Q: What is the target?

A: A MYND-type domain-containing protein from the fungal group Leotiomyceta, possibly just one domain of it. The site is a helical stretch and the loop after it.

Q: The target sequence is: MGNGSNAKSCSSCHSISYCSPECQRSDWPLHKMLCKTFIFLPPRPSHLHKLAILLPVNSKDPKLTWIKCEPHVDDDDDDDDDDDDDDDDEAWEMPDTQPLLEVENLDPRDLDAIEFKRINRNVLRGFEFDYTVQVICRETFLVDGSTPNVCVRHITKGQMTHDWREPLVIMRQPDTDAQLYEDIKASDLRVVIDYFLSYRGAL

The starting minibinder is: MTIREILEKMKNGEISFSDFSFEGMNLTKEDMLLMIDFVDEYYEEYEDEFSEEEEALMSFFDAFMYAFEQQRNQ

Backbone model:
């Protein structure tokens, strides 16, 4: 029952839940900030838009935003071998993150530099979950004179294990297999923070 | 009932966080601020452990967020 409420249990009690009452209480200032940005968020522009978290490069506060997710069927390869063109392979969605990640302004060599880092497991706390939280970012953020992300530094209290750079977009997928999106939940922010605290950069 | 009246009844123990539904209610931005203040006040007053109560509190808040969002999409 209640997906969002399970994510609020404490790591010190070693449950599959995300945070104890004390941890829920300590995370509340961040959750409150997200809810306040929700108040000023315009209504969902269309049924294709899903709620996401933007981690801005030049602001300490995360923001809620709408991301349009275009539906596709996974048989649009150019060679289409067509006898099996029935493409019941897999429906998927493409989130329109390029404006927020500023990818249009990248060197053409960097156009394929958007990375979708999938979180299906809380490595820090040792449990897995049946949904996916995705960090969507530029692949090249380490090598091109990019700007360190102030928001990530703030929400991790400077304890992130990797120098995340440029804006990041956080989105939720309802399962572990398909690239389909649903609205982010406030509790997903802790999942992302724990990921930043445990991220190693390789594998 | 208004969100303010509901929150007062919950403070008085007259109704429970559990199973509360916001369906059919007209939810406003001011109501969201009241909900945020209610959670703030809860954490200030009950620093100890009512861990099941805190999960119920967050489920209640999440139910509000869901209902608020549904109304905005209409």
């Amino acid at each position: 029952m209640g997906n969002g409420s399970n994510a609020k249990s404490c790591s010190s009690c070693h449950s599959i839940s995300y945070c104890s009452p004390e941890c829920q209480r300590s995370d509340w200032p961040l959750h409150k900030m997200l809810c306040k940005t929700f108040i000023f968020l315009p209504p969902r522009p269309s049924h294709l838009h899903k709620l996401a978290i933007l981690l801005p490069v030049n602001s300490k506060d995360p923001k809620l935003t709408w991301i349009k997710c275009e539906p596709h069927v996974d048989d649009d390869d150019d060679d289409d071998d067509d006898d099996d063109d029935d493409d019941d392979d897999e429906a998927w969605e493409m989130p329109d993150t390029q404006p927020l990640l500023e990818v249009e302004n990248l060197d053409p060599r960097d156009l394929d530099a958007i990375e979708f880092k999938r979180i299906n497991r809380n490595v820090l706390r040792g449990f897995e979950f049946d949904y996916t939280v995705q960090v969507i970012c530029r692949e090249t953020f380490l090598v091109d004179g990019s700007t360190p992300n102030v928001c990530v530094r703030h929400i991790t209290k400077g304890q992130m294990t990797h120098d995340w750079r440029e804006p990041l977009v956080i989105m939720r997928q309802p399962d572990t297999d398909a690239q389909l999106y649903e609205d982010i939940k406030a509790s997903d922010l802790r999942v992302v923070i724990d990921y930043f605290l445990s991220y190693r950069g390789a594998l | 009932m208004t969100i303010r009246e509901i929150l007062e009844k919950m403070k008085n123990g007259e109704i429970s966080f559990s199973d509360f539904s916001f369906e059919g209610m007209n939810l406003t931005k001011e109501d969201m601020l009241l909900m945020i203040d209610f959670v703030d006040e809860y954490y200030e007053e009950y620093e100890d452990e009512f861990s099941e109560e805190e999960e119920a509190l967050m489920s209640f808040f999440d139910a509000f967020m869901y209902a608020f969002e549904q109304q905005r999409n209409q």

How do they meet?

A: The binder's second and third helices lie against the target from P21 to R44. All structures and binding outcomes here are computed, not measured.

Q: The first trial changes the binder from E to Q at position 54 and E to K at position 69. These glutamates form salt bridges with target R25 and R44, respectively. Is predicted binding preserved?

A: No, it's reduced, with no reliable pose to inspect. Losing both charge pairs may be the cause. The start remains the current lead.

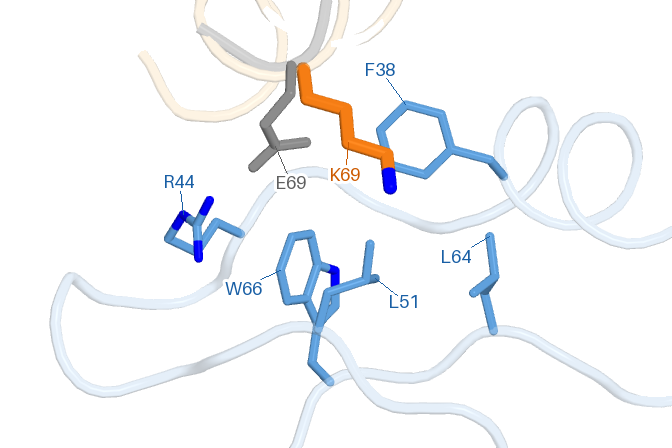
E to K at position 69 on the earlier pose, near target F38 and R44, with old side chains gray, new ones orange and target residues blue. The close-ups each come from a single predicted structure, whose polar contacts are dashed; the text follows the consensus of the predictions, so the two can differ.

Q: Next come E to P at position 47, D to N at position 48 and D to N at position 62. E47's backbone hydrogen-bonds to target R25, D48 grazes it, and D62 has no steady contact. Would this beat the current lead?

A: Probably not; they're predicted to be even. Proline keeps the backbone bond, N48 still grazes R25, and N62 only brushes target H31. Little changes, and nothing is carried forward.

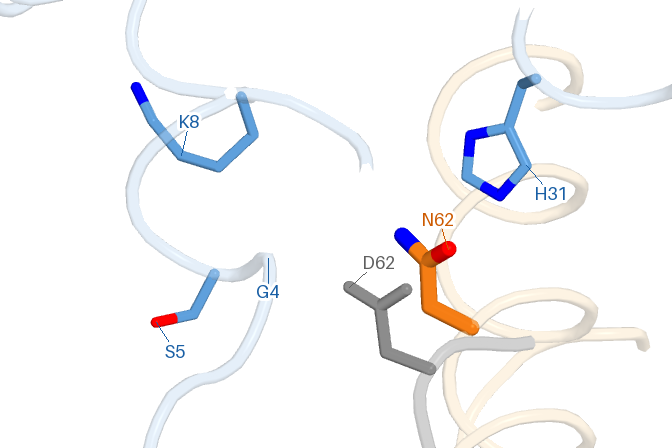
D to N at position 62, near target K8 and H31.

Q: Take F to T at position 50 with D to N at position 62, where neither old residue steadily touches the target. A stronger or weaker candidate?

A: Stronger, the predictions suggest, and it becomes the current lead. The pose shifts: N62 meets target S17 and hydrogen-bonds to Y18's backbone, while binder M58 also reaches Y18. T50 makes no steady contact. Since N62 brought no gain in the previous trial, the combination may be what matters.

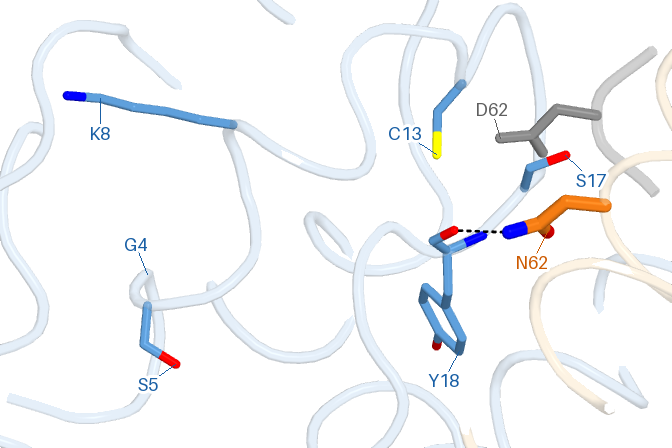
D to N at position 62, beside target S17 and Y18.

Q: Now D to N at position 40 and R to K at position 72. D40 hydrogen-bonds to target W28 and salt-bridges K32; R72 hydrogen-bonds to the target backbone at F38 and L41. Does modelled binding hold?

A: No, it falls. N40 bonds to both partners but lacks the charge, and K72 keeps only the L41 bond. Either loss could matter.

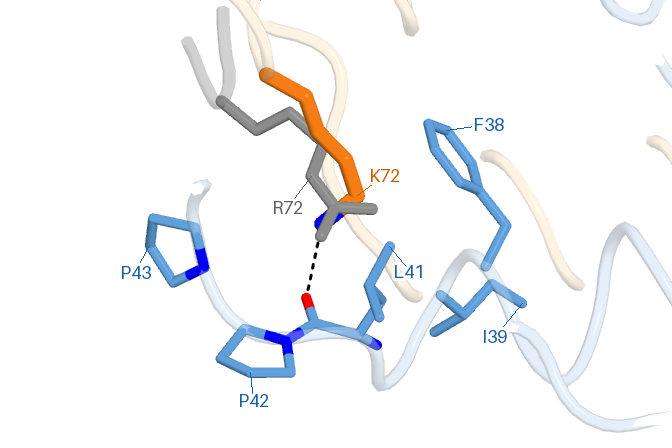
R to K at position 72, near target F38 and L41.

Q: Consider M to R at position 32, L to I at position 33 and V to I at position 39. The first two touch target I39, and the valine touches target W28. Would this overtake the current lead?

A: Probably not; it's predicted to fall far short, without a credible pose. A long, charged arginine beside a hydrophobic patch is one possible cause.

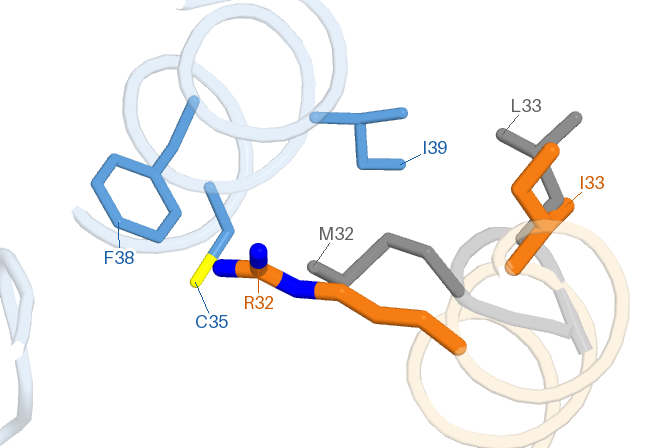
M to R at position 32 and L to I at position 33, near target F38 and I39.

Q: How about D to I at position 40 and Y to R at position 43? D40 holds target W28 and K32, and Y43 rests against R25 and W28. Stronger or weaker?

A: Much weaker in the prediction, and the placement is uncertain. Isoleucine cannot make aspartate's polar bonds, and the new arginine may repel target R25.

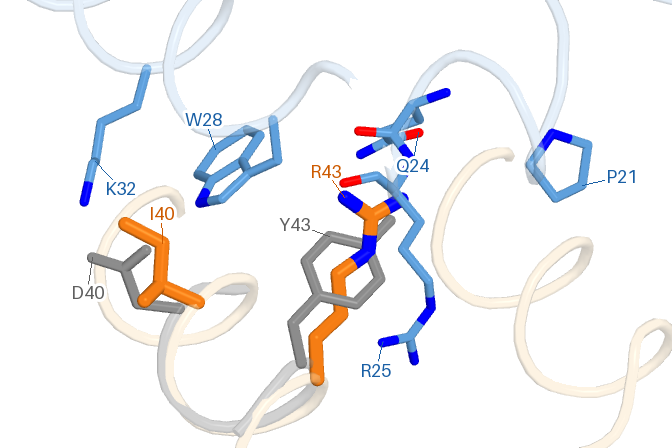
D to I at position 40 and Y to R at position 43 on the earlier pose, near target R25, W28 and K32.

Q: Next are I to Q at position 36, D to E at position 40 and E to D at position 47. I36 nestles among target W28, K32, C35 and K36; D40 bonds to W28 and K32; E47 grazes R25. Is binding expected to survive?

A: It's predicted to drop sharply, and no dependable pose emerges. Glutamine may suit that largely nonpolar contact poorly, and glutamate may overreach despite keeping the charge.

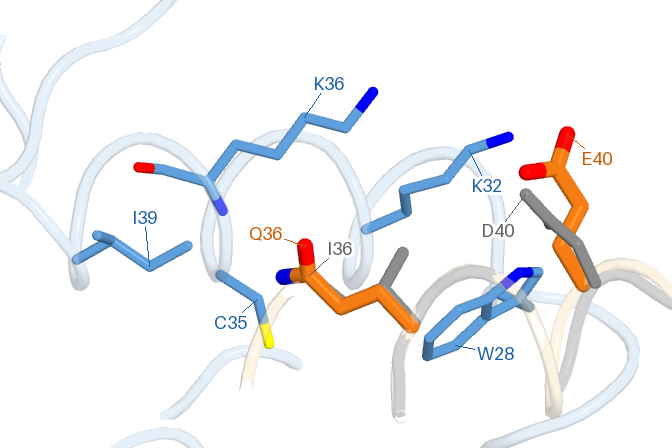
I to Q at position 36 and D to E at position 40 on the earlier pose, near target W28, K32 and C35.

Q: Try K to V at position 29, Y to Q at position 46 and R to M at position 72. These touch target I39, R25, and F38 and L41, respectively. Would it beat the current lead?

A: Probably not; the computed result falls short. V29 and Q46 keep their contacts, but M72 loses its hold, plausibly because its side chain cannot donate hydrogen bonds.

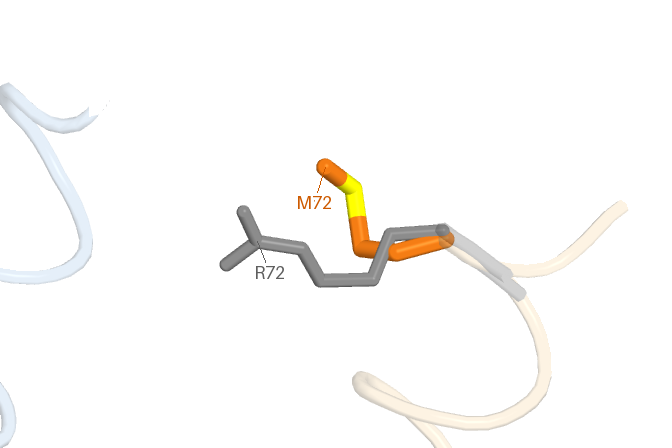
R to M at position 72, with the old binder laid onto the new pose and no target residue close enough to draw.

Q: And D to T at position 40 with R to D at position 72, replacing the partners of target W28 and K32 and of the F38 and L41 backbone? Which way does it go?

A: Toward weaker predicted binding. T40 keeps the W28 bond but loses K32, D72 has no steady contact, and binder F68 leaves target F38. A short acid seems ill suited to backbone carbonyls.

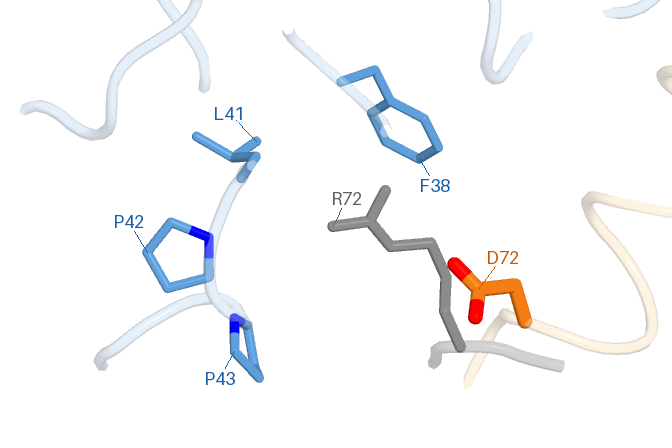
D to R's replacement in close-up: R to D at position 72, near target F38 and L41.

Q: Now I to K at position 36 and E to Q at position 55. I36 sits between target W28, K32, C35 and K36, and E55 touches P21. Is predicted binding preserved?

A: No, it's greatly reduced, with no trustworthy pose. Putting a positive charge between two target lysines is the likelier problem.

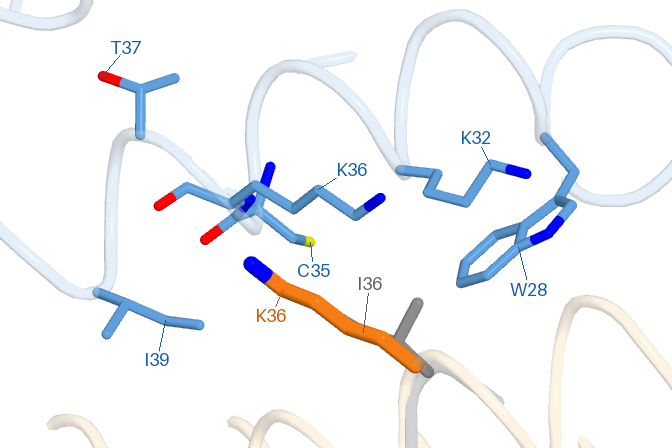
I to K at position 36 on the earlier pose, near target W28, K32 and K36.

Q: Take K to D at position 29 and M to F at position 32, both now against target I39. Would that outdo the current lead?

A: Probably not; it's expected to trail. Both still touch I39 and F32 reaches target C35, but binder F61 loses C35 and R72 loses its bond to F38. The bulky ring may prop the surfaces apart.

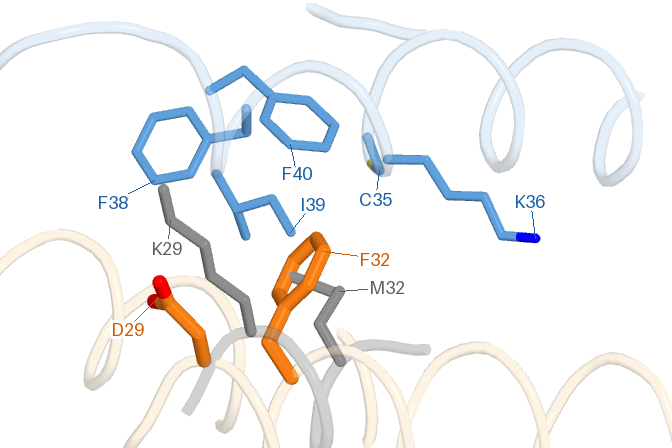
K to D at position 29 and M to F at position 32, near target C35 and I39.

Q: Next, E to F at position 54, N to R at position 62 and E to T at position 69. E54 pairs with target R25, N62 meets S17 and Y18, and E69 meets S15 and F38. Stronger or weaker?

A: Weaker, as modelled. F54 leans on R25 without a salt bridge, and T69 only skims F38. R62 finds target S11, C13 and Q24, which apparently doesn't compensate.

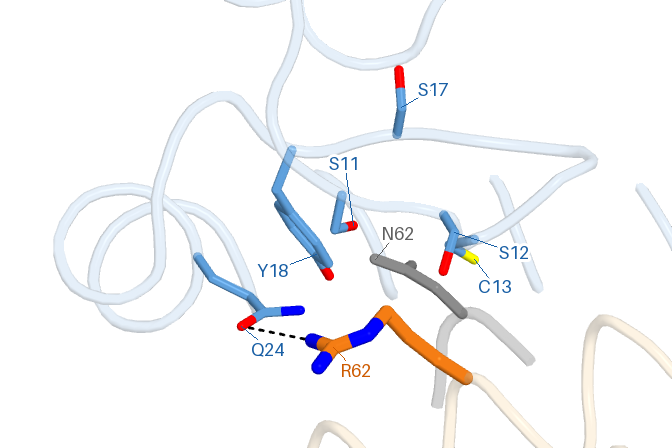
N to R at position 62, near target S11, C13 and Q24.

Q: What of L to E at position 33, D to G at position 48 and N to D at position 62? L33 touches target I39, D48 grazes R25, and N62 meets S17 and Y18. Does predicted binding hold up?

A: No, it declines. G48 still grazes R25, but E33 hardly reaches I39, D62 loses its contacts, and binder M58 leaves Y18. Charge may suit neither 33 nor 62.

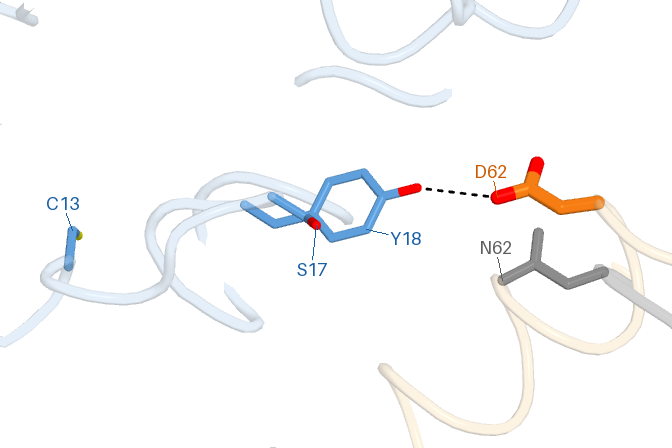
N to D at position 62, near target S17 and Y18.

Q: Suppose N to R at position 62 and E to R at position 69, which now meet target S17 and Y18, and S15 and F38. Would this beat the current lead?

A: Probably not; the prediction puts it behind. R62 has no steady partner, R69 keeps only F38, and binder Y46 and R72 each lose a hydrogen bond. This lysine- and arginine-rich site may resist added positive charge.

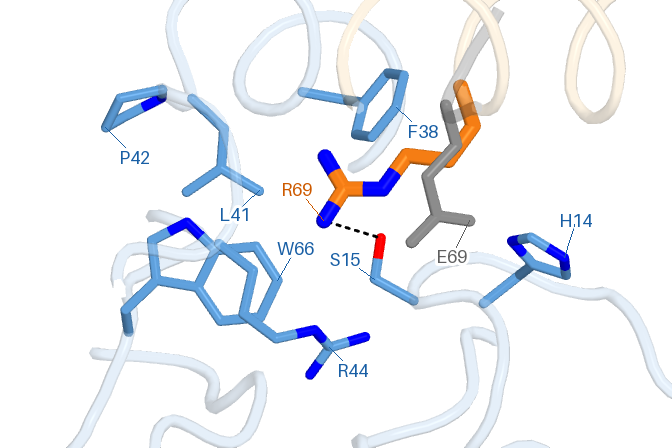
E to R at position 69, near target S15, F38 and R44.

Q: Then Y to Q at position 42 and Y to D at position 43. Y42 has no steady contact; Y43 lies against target R25 and W28. A better or poorer candidate?

A: Poorer, by the predictions. Neither new residue engages the target, and binder Y46 loses its R25 bond. Tyrosine's broad ring at 43 probably offers packing that aspartate cannot.

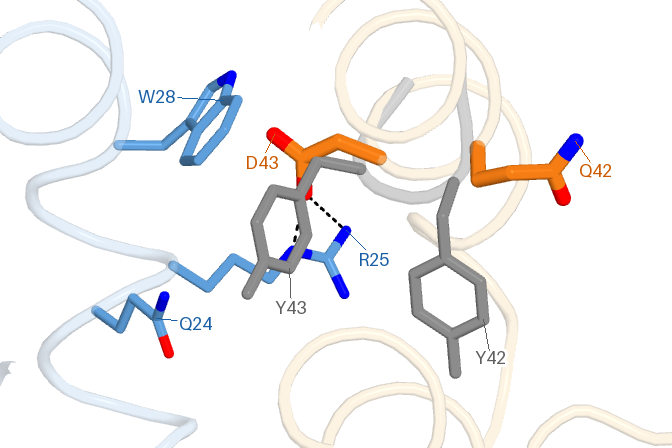
Y to Q at position 42 and Y to D at position 43, near target R25 and W28.

Q: Now D to Q at position 48, M to R at position 58 and R to L at position 72. D48 grazes target R25, M58 touches Y18 and Q24, and R72 bonds to F38 and L41. Is modelled binding retained?

A: No, it's lower. Q48 loses contact, while R58 bonds to Y18's backbone. L72 touches F38 and bonds backbone to backbone with target R44, but arginine's two bonds are gone, which may outweigh the gains.

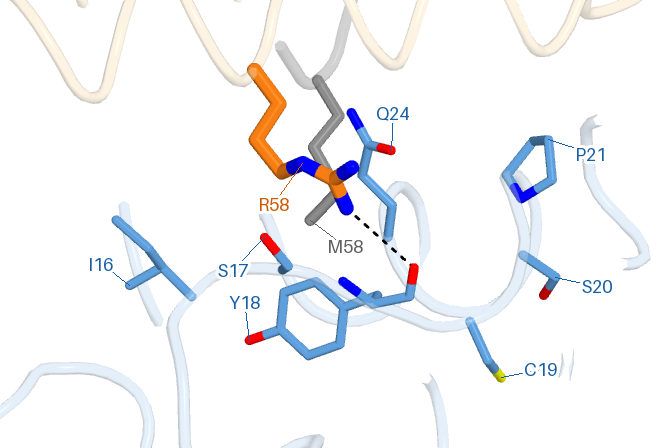
M to R at position 58, near target Y18 and Q24.

Q: Consider K to Q at position 29, M to G at position 32 and S to E at position 59. The first two touch target I39; S59 has no steady contact. Would this surpass the current lead?

A: Most likely, yes, by a wide predicted margin, and it takes over. Q29 hydrogen-bonds to I39's backbone and touches target F40. G32 scarcely meets I39, and E59 has no steady partner. Binder L33 moves to F40, while M65 and F68 reach I39, with F68 leaving F38. Removing methionine may make room for this fit, though no substitution is tested alone.

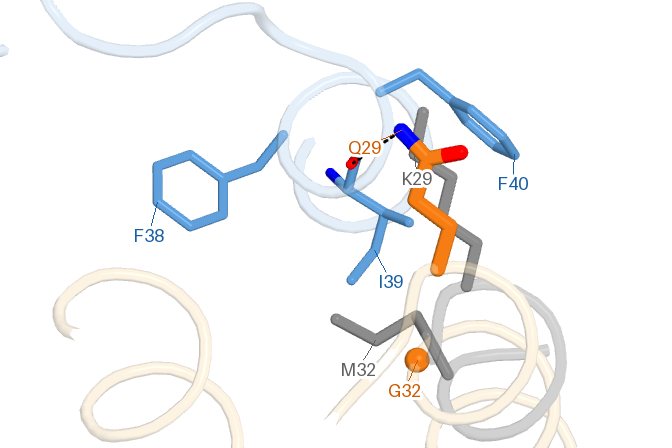
K to Q at position 29 and M to G at position 32, near target I39 and F40.

Q: And G to I at position 32 with L to A at position 33? G32 skims target I39, and L33 rests on F40. Stronger or weaker?

A: Far weaker, the predictions say. I32 contacts target I39, but binder M65 and F68 lose it, and both A33 and Q29 lose F40. Filling the gap and shortening the leucine appear to undo the close fit.

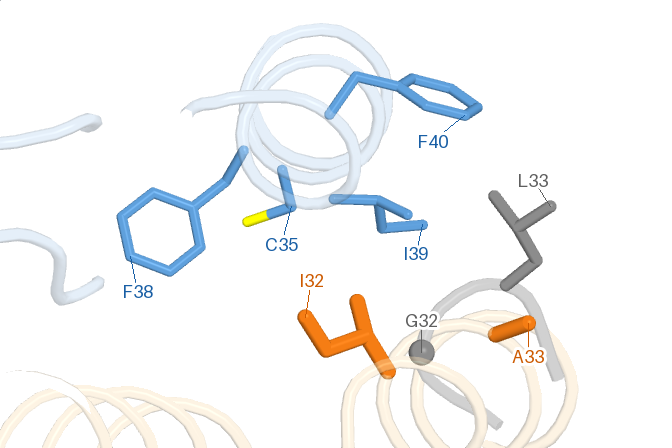
G to I at position 32 and L to A at position 33, near target I39 and F40.

Q: Which design is best overall?

A: The one carrying Q29, G32, T50, E59 and N62. It has a confidently modelled interface and is predicted to bind far better than the start.

Its sequence is: MTIREILEKMKNGEISFSDFSFEGMNLTQEDGLLMIDFVDEYYEEYEDETSEEEEALMEFFNAFMYAFEQQRNQ

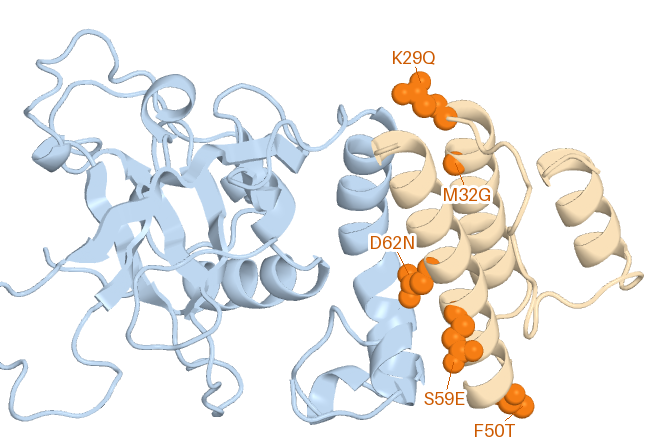
The final complex, with the target pale blue, the binder pale orange and side chains that differ from the start as orange spheres.

Q: What does this target want from a binder?

A: The predictions favor a hydrophobic core of binder I36, V39, Y43, M58 and F61 around target W28, with M65 and F68 against target I39. They favor acids at binder positions 40 and 54 to pair with target K32 and R25, and arginine at 72 to bond with the backbone around F38 to L41. Near target I39 and F40, they favor glutamine at 29, glycine at 32 and leucine at 33. Binder T50 and N62 arrive together with a gain, but neither holds a steady contact in the final model.

They disfavor bulk at 32, polar or charged residues at 36, losing the ring at 43, replacing D40 or R72, and added positive charge facing the site. Since every trial combines substitutions, each preference is an inference.